# Mutations at the interface between a nanobody and a PqqD family protein

A glutamate on a helix of the target, a PqqD family protein from *Paenibacillus*, meets several residues of the starting nanobody at once. All structures and binding changes described here are computational predictions rather than experimental observations.

Target sequence: MLSNVVYSKNISWTLLSDSMFVFDEITNKMYLFKGLSRDFWLLIQNNSNISDVIKKLAETNNVEYTFMENKVVQITNKLVKKNLLIWS

Starting nanobody: EVQLVESGGGLVQAGGSLRLSCAASGRTVILLISGWFRQAPGKERTFVARINWSGSSTYYADSVKGRFTISRDNAKNTVYLQMNSLKPEDTAIYYCAASTSDTGSFDADYWGQGTQVTVSS

Structure prediction before any mutation:
Amino acid sequence: MLSNVVYSKNISWTLLSDSMFVFDEITNKMYLFKGLSRDFWLLIQNNSNISDVIKKLAETNNVEYTFMENKVVQITNKLVKKNLLIWS
Amino acid sequence: EVQLVESGGGLVQAGGSLRLSCAASGRTVILLISGWFRQAPGKERTFVARINWSGSSTYYADSVKGRFTISRDNAKNTVYLQMNSLKPEDTAIYYCAASTSDTGSFDADYWGQGTQVTVSS
């Protein structure tokens, strides 16, 4: 069911100032997340449900739900394709 | 990859109703926009209805407003088109379509094979 995501097993990450550094231990690739991608990544830690995360981000950023849904769905699909997130 | 499979088409009298289903399988991505197009014999495929992933936003072609309702059941990964007050002009092959992004014009990334709807007078 494509409604919940969790972090992939071989991923480590750290927040430095306003930047999120995510490291993939399998591919040895490092990714830099800022802004919405960073905030999304942090929220997944405590809530795997994508719809709940969309709601929270829309409220926090004072934007319409459908606008944030568009952004979050694209981020989710991208991160799953990169194997940084997995469906749960 | 993603496969869309339509069902529920058939023959119905004018004034009747049909419910089309579109089941998505082989999923590795969220389908942000799902919807329906239709193609009458000898004509171009035209937009019918669309729904976003959450179900919070729907949009209909003028020719079907008030008669057709698009909905979805995310637990079943299925999108529905309830067609009421059917007219002979609704006769067409109905195609399920979906996209991973919303560009405003519903540029579908995935298409089903189509299901025939025939409305007799």

Numbering is sequential along each chain, with no antibody scheme applied. The glutamate is Glu69, and it faces Asn52, Trp53 and Ser54 of the nanobody's CDR2 loop. CDR1 reaches from the same helix to the target's Leu2 and Trp87. Every mutation is made in the nanobody, and each variant is compared with the template, the best design up to that point.

## Asn52→Phe

Asn52 in CDR2 lies against the target's Glu69 and hydrogen-bonds to it. Replacing it with phenylalanine is predicted to impair binding severely, and no reliable complex emerges. The ring cannot supply that bond, which may matter in this template.

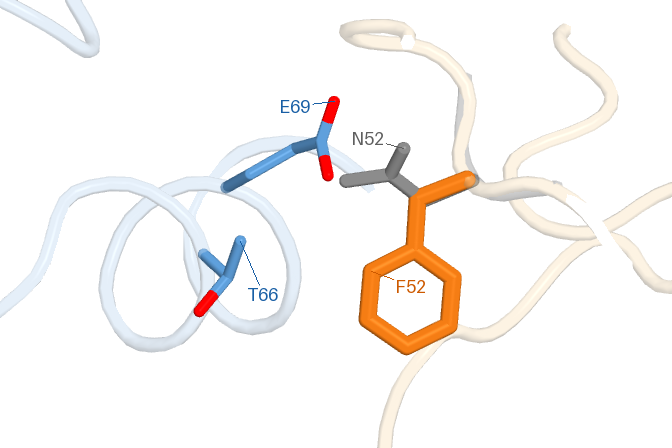
Asn52→Phe, overlaid on the template's pose, with the old side chain gray, the new one orange and target residues Thr66 and Glu69 blue. These views use one predicted model apiece and draw its polar contacts as dashes; the description keeps to bonds found in a majority of the models.

## Thr100→Leu and Asp102→Tyr

In CDR3, Thr100 grazes the target's Val73, Gln74 and Asn77, while Asp102 grazes Asn70. The variant scores above the template and replaces it. Leu100 remains peripheral, but the backbone of Tyr102 hydrogen-bonds to Asn70. The loop may sit better, although neither mutation can be credited alone.

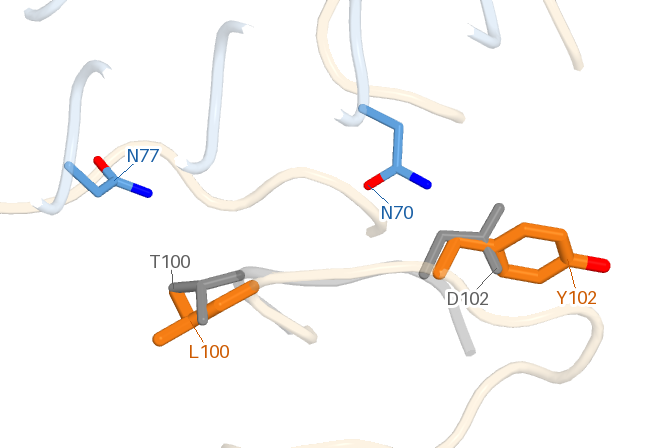
Thr100→Leu and Asp102→Tyr beside target residues Asn70 and Asn77.

## Asn52→Ser and Ser101→Gly

Asn52 both packs and bonds with the target's Glu69, and Ser101 in CDR3 rests on Gln74. The pair is predicted to diminish binding sharply. Ser52 keeps the bond but loses the packing, and Gly101 hardly reaches Gln74. New target contacts from Trp53 and Ser56 apparently fail to compensate for the smaller side chains.

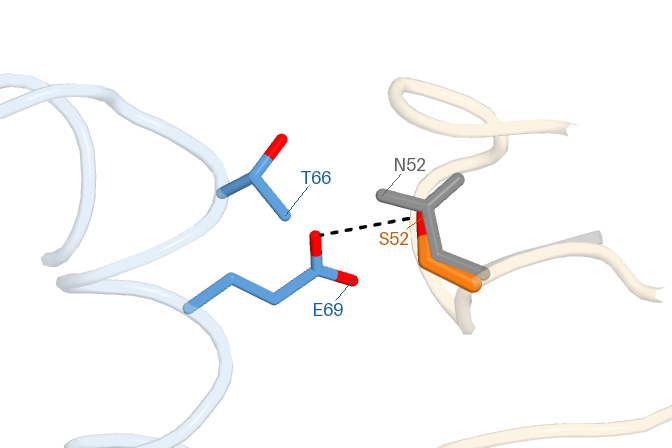
Asn52→Ser beside target residues Thr66 and Glu69.

## Ser101→Glu

Here only Ser101, which packs against the target's Gln74, is changed. Glutamate scores below the template. It merely brushes Asn70 and Gln74, suggesting that a long, charged side chain fits poorly where serine sits closely.

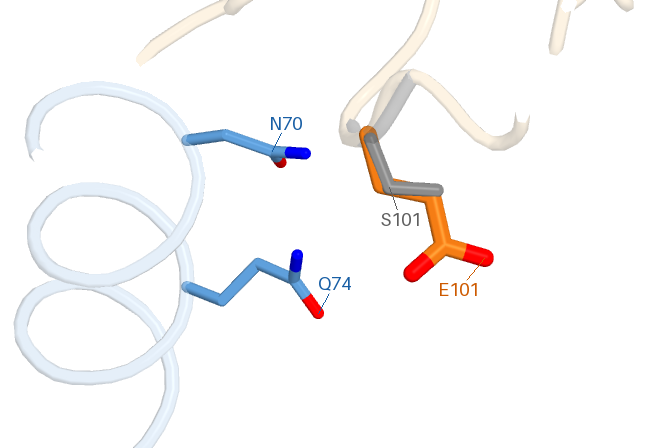
Ser101→Glu beside target residues Asn70 and Gln74.

## Ser54→Asp and Tyr102→Glu

Ser54 touches the target's Tyr65 and bonds to Glu69 through both backbone and side chain, while Tyr102 makes the backbone bond to Asn70. Predicted binding is greatly impaired, with no dependable placement of the nanobody. Repulsion between Asp54 and Glu69 is plausible, but Glu102 may also contribute.

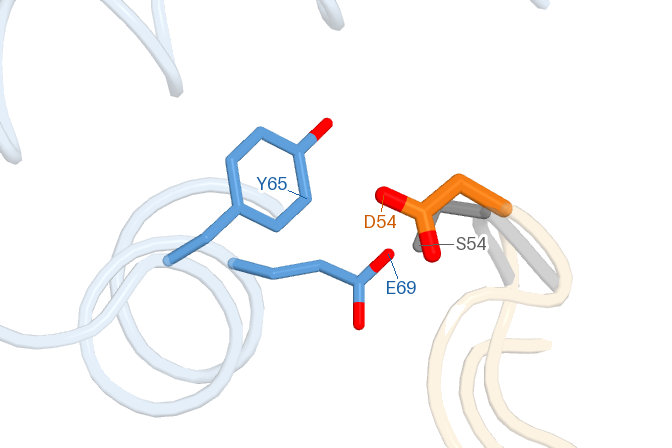
Ser54→Asp, overlaid on the template's pose, with target residues Tyr65 and Glu69.

## Asn52→Ser and Ser101→Asp

These mutations again alter the residues resting on the target's Glu69 and Gln74. The variant scores far below the template. Ser52 bonds to Glu69 without packing, and Asp101 scarcely meets Gln74. Trp53 and Ser56 gain hydrogen bonds to the target, so added bonds alone seem a poor substitute for close fit.

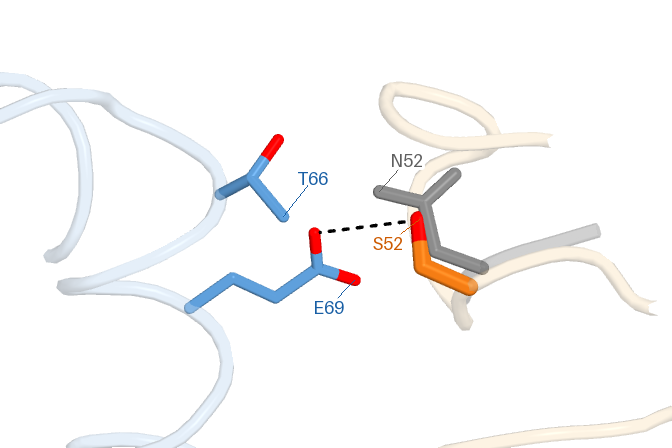
Asn52→Ser with the target's Thr66 and Glu69.

## Thr28→Val and Ser54→Gln

The backbone of Thr28 in CDR1 bonds to the target's Trp87, and Ser54 engages Tyr65 and Glu69. Together the mutations are predicted to diminish binding drastically, leaving the binding mode uncertain. Glutamine may be too long to take over serine's bond, though the effect of valine is not isolated.

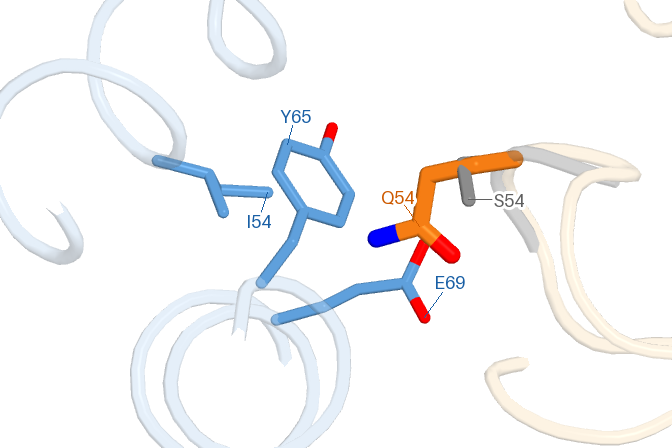
Ser54→Gln, overlaid on the template's pose, with target residues Ile54, Tyr65 and Glu69.

## Ser54→Thr and Leu100→Ile

Ser54 is closely bonded to the target's Glu69, whereas Leu100 only skims Val73, Gln74 and Asn77. Conservative as both mutations are, the variant scores far below the template and yields no convincing complex. Threonine retains a hydroxyl, so its extra methyl may crowd the site, or isoleucine's branching may disturb CDR3.

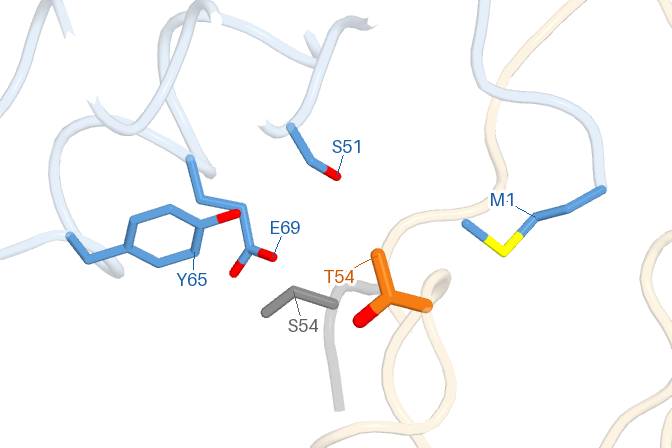
Ser54→Thr with target residues Met1, Ser51, Tyr65 and Glu69.

## Asn52→Phe with Leu100 and Tyr102 present

Asn52, still packed against and bonded to the target's Glu69, again becomes phenylalanine. This time the mutation is predicted to improve binding, and it enters the template. Phe52 packs against Glu69, which gains bonds from Ser56 and the Trp53 backbone. Ser56 also meets Tyr65, while Trp53 leaves Ile54 and Val73.

Only the CDR3 mutations distinguish this variant from the earlier phenylalanine one. They perhaps steady the complex enough for CDR2 to rearrange around the ring.

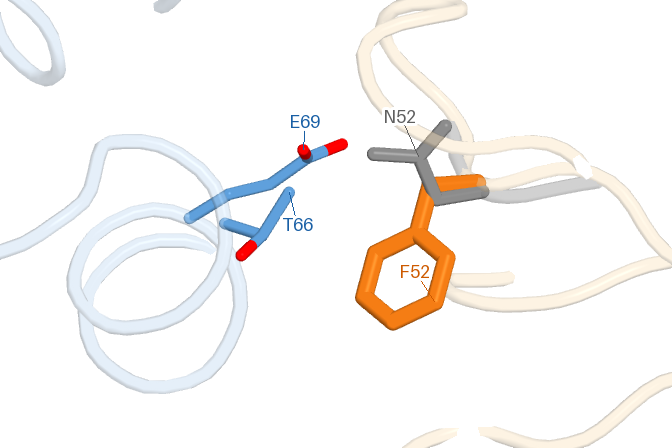
Asn52→Phe beside target residues Thr66 and Glu69.

## Arg27→Glu and Phe52→Tyr

Arg27 in CDR1 now has only a glancing contact with the target's Lys81, and Phe52 lies on Glu69. The variant scores about level with the template, which is retained. Glu27 finds no stable partner, Tyr52 covers Thr66 and Glu69, and the nanobody's Ile30 reaches Thr76. Either ring seems acceptable, unless the mutations offset each other.

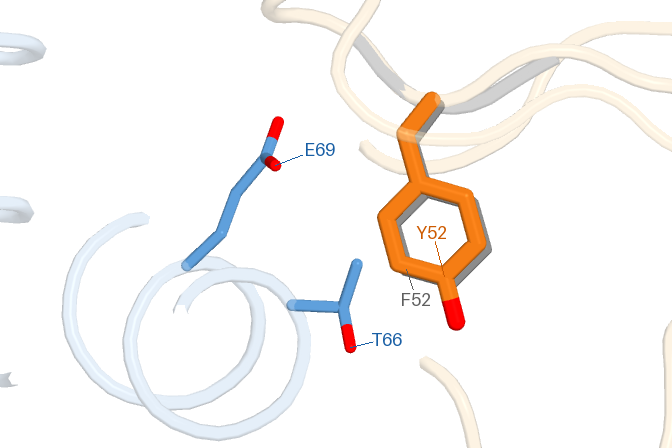
Phe52→Tyr beside target residues Thr66 and Glu69.

## Ile30→Arg

Ile30 in CDR1 packs against the target's Val73 and Trp87, with its backbone bonded to Asn77. Arginine is predicted to impair binding profoundly, and the nanobody has no well-defined position. A long, charged side chain probably cannot be accommodated in this hydrophobic patch.

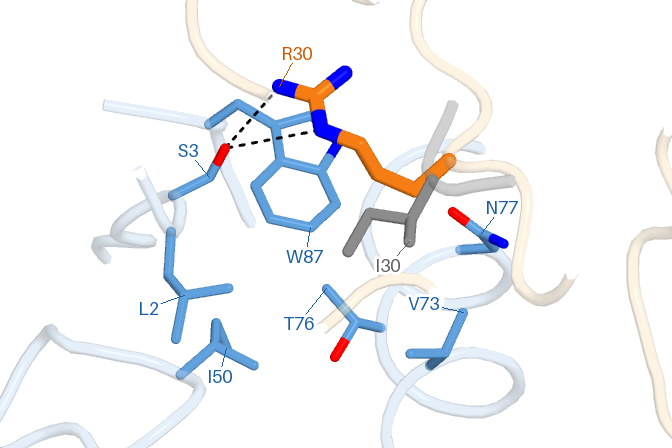
Ile30→Arg with target residues Leu2, Ser3, Ile50, Val73, Thr76, Asn77 and Trp87.

## Ser101→Asn and Tyr102→His

Ser101 and Tyr102 contact the target's Gln74 and Asn70, respectively. The variant scores below the template. Both interactions survive, and Trp53 additionally touches the target's Ser3, so the contacts do not explain the decline.

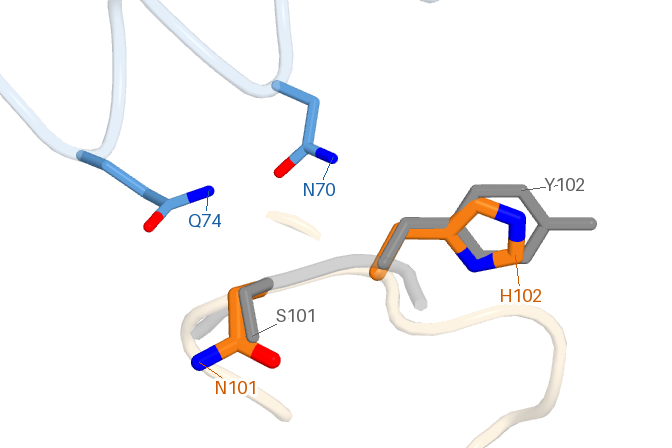
Ser101→Asn and Tyr102→His beside target residues Asn70 and Gln74.

## Thr28→Leu and Ser101→Ala

In this template Thr28 only brushes the target's Leu2 and Trp87, while Ser101 rests on Gln74. The pair is predicted to boost binding and is carried forward. Leu28 packs against Leu2 and Trp87 and forms a backbone bond to the latter. Ala101 keeps the Gln74 contact, apparently without needing a hydroxyl. Better hydrophobic coverage is a likely explanation, although either mutation could contribute.

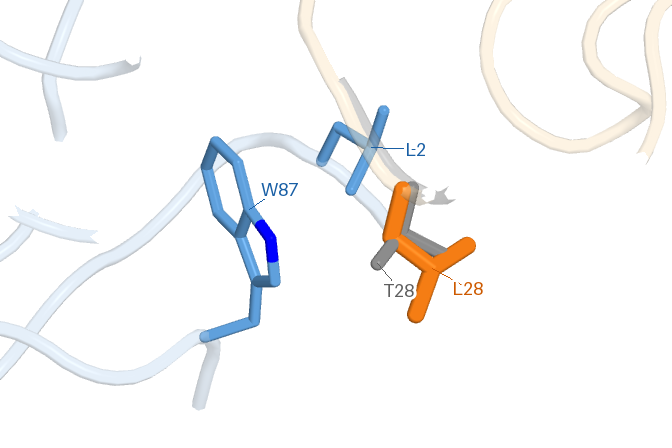
Thr28→Leu beside target residues Leu2 and Trp87.

## Leu28→Phe and Trp53→Gln

Leu28 covers the target's Leu2 and Trp87, and Trp53 packs against Ile50 and Glu69 while bonding to Glu69 through its backbone. The variant falls far below the template in predicted binding, with no credible docked arrangement. Losing the indole probably uncovers Ile50, and Phe28 may also fit badly.

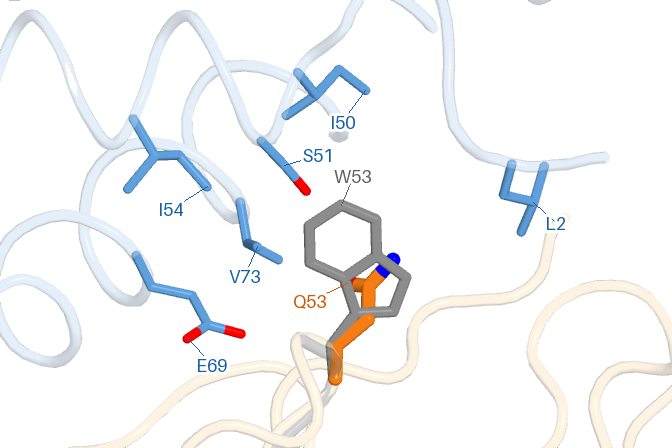
Trp53→Gln, overlaid on the template's pose, with target residues Leu2, Ile50, Ser51, Ile54, Glu69 and Val73.

## Ser56→Thr and Leu100→Trp

Ser56 in CDR2 touches the target's Tyr65 and bonds to Glu69, while Leu100 remains in loose contact with Val73, Gln74 and Asn77. These mutations are predicted to diminish binding steeply, and the complex is unresolved. Tryptophan may be too bulky beside the helix, or the branching of Thr56 may distort CDR2.

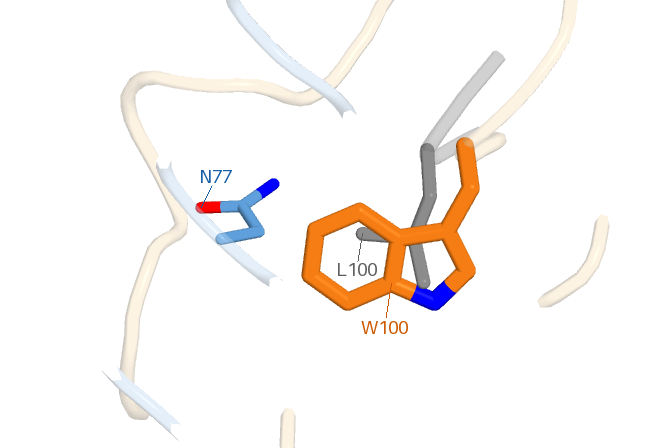
Leu100→Trp, overlaid on the template's pose, with target residue Asn77.

## Ser34→Thr and Ser56→Arg

Ser34 in CDR1 has no persistent target contact, whereas Ser56 meets Tyr65 and Glu69. The variant scores above the template and succeeds it. Thr34 stays off the interface, and Arg56 packs against Tyr65 without the bond to Glu69. Arginine may suit the aromatic ring and the nearby negative charge, although no salt bridge appears and Thr34 could act indirectly.

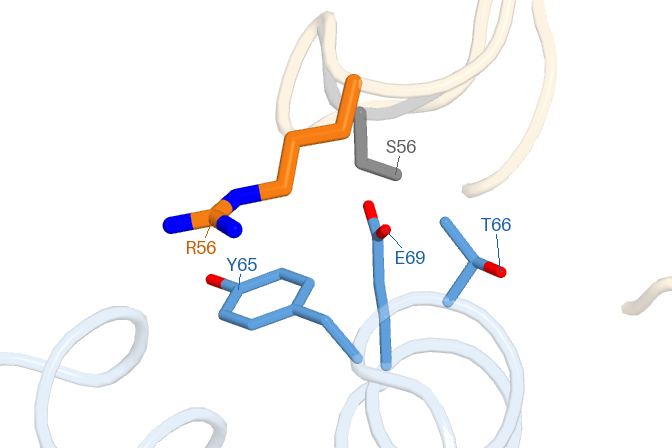
Ser56→Arg beside target residues Tyr65, Thr66 and Glu69.

## The resulting design

This last variant is the best overall. It scores far above the starting nanobody and has a confidently predicted interface, carrying Thr28→Leu, Ser34→Thr, Asn52→Phe, Ser56→Arg, Thr100→Leu, Ser101→Ala and Asp102→Tyr.

Final sequence: EVQLVESGGGLVQAGGSLRLSCAASGRLVILLITGWFRQAPGKERTFVARIFWSGRSTYYADSVKGRFTISRDNAKNTVYLQMNSLKPEDTAIYYCAASLAYTGSFDADYWGQGTQVTVSS

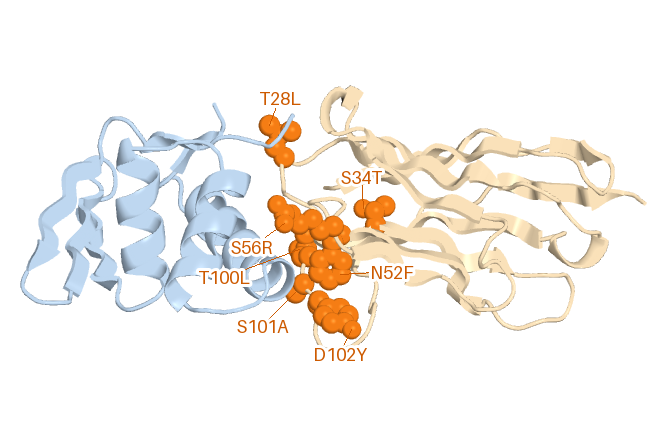
The final complex, with the target pale blue, the nanobody pale orange and side chains that differ from the start as orange spheres.

## What the target asks of a binder

The predictions favor hydrophobic side chains in CDR1. Leu28 and Ile30 cover the target's Leu2, Val73 and Trp87 and make backbone bonds to Trp87 and Asn77, while Val29 and Leu32 lie along the helix. Arginine at position 30 is to be avoided.

In CDR2 they favor serine at position 54, bonded to the target's Glu69, tryptophan at 53 against Ile50, and arginine at 56 against Tyr65. An aromatic ring at 52 suits Thr66 and Glu69, but only helps with the revised CDR3. Every variant replacing Ser54 or Trp53, or placing serine at 52, scores far lower, although each includes another mutation.

In CDR3 the modelled preference is for leucine at 100, a small neutral residue at 101 against the target's Gln74, and tyrosine at 102, whose backbone bonds to Asn70. Acidic side chains at 54, 101 or 102 are best avoided, with the clearest evidence against glutamate at 101.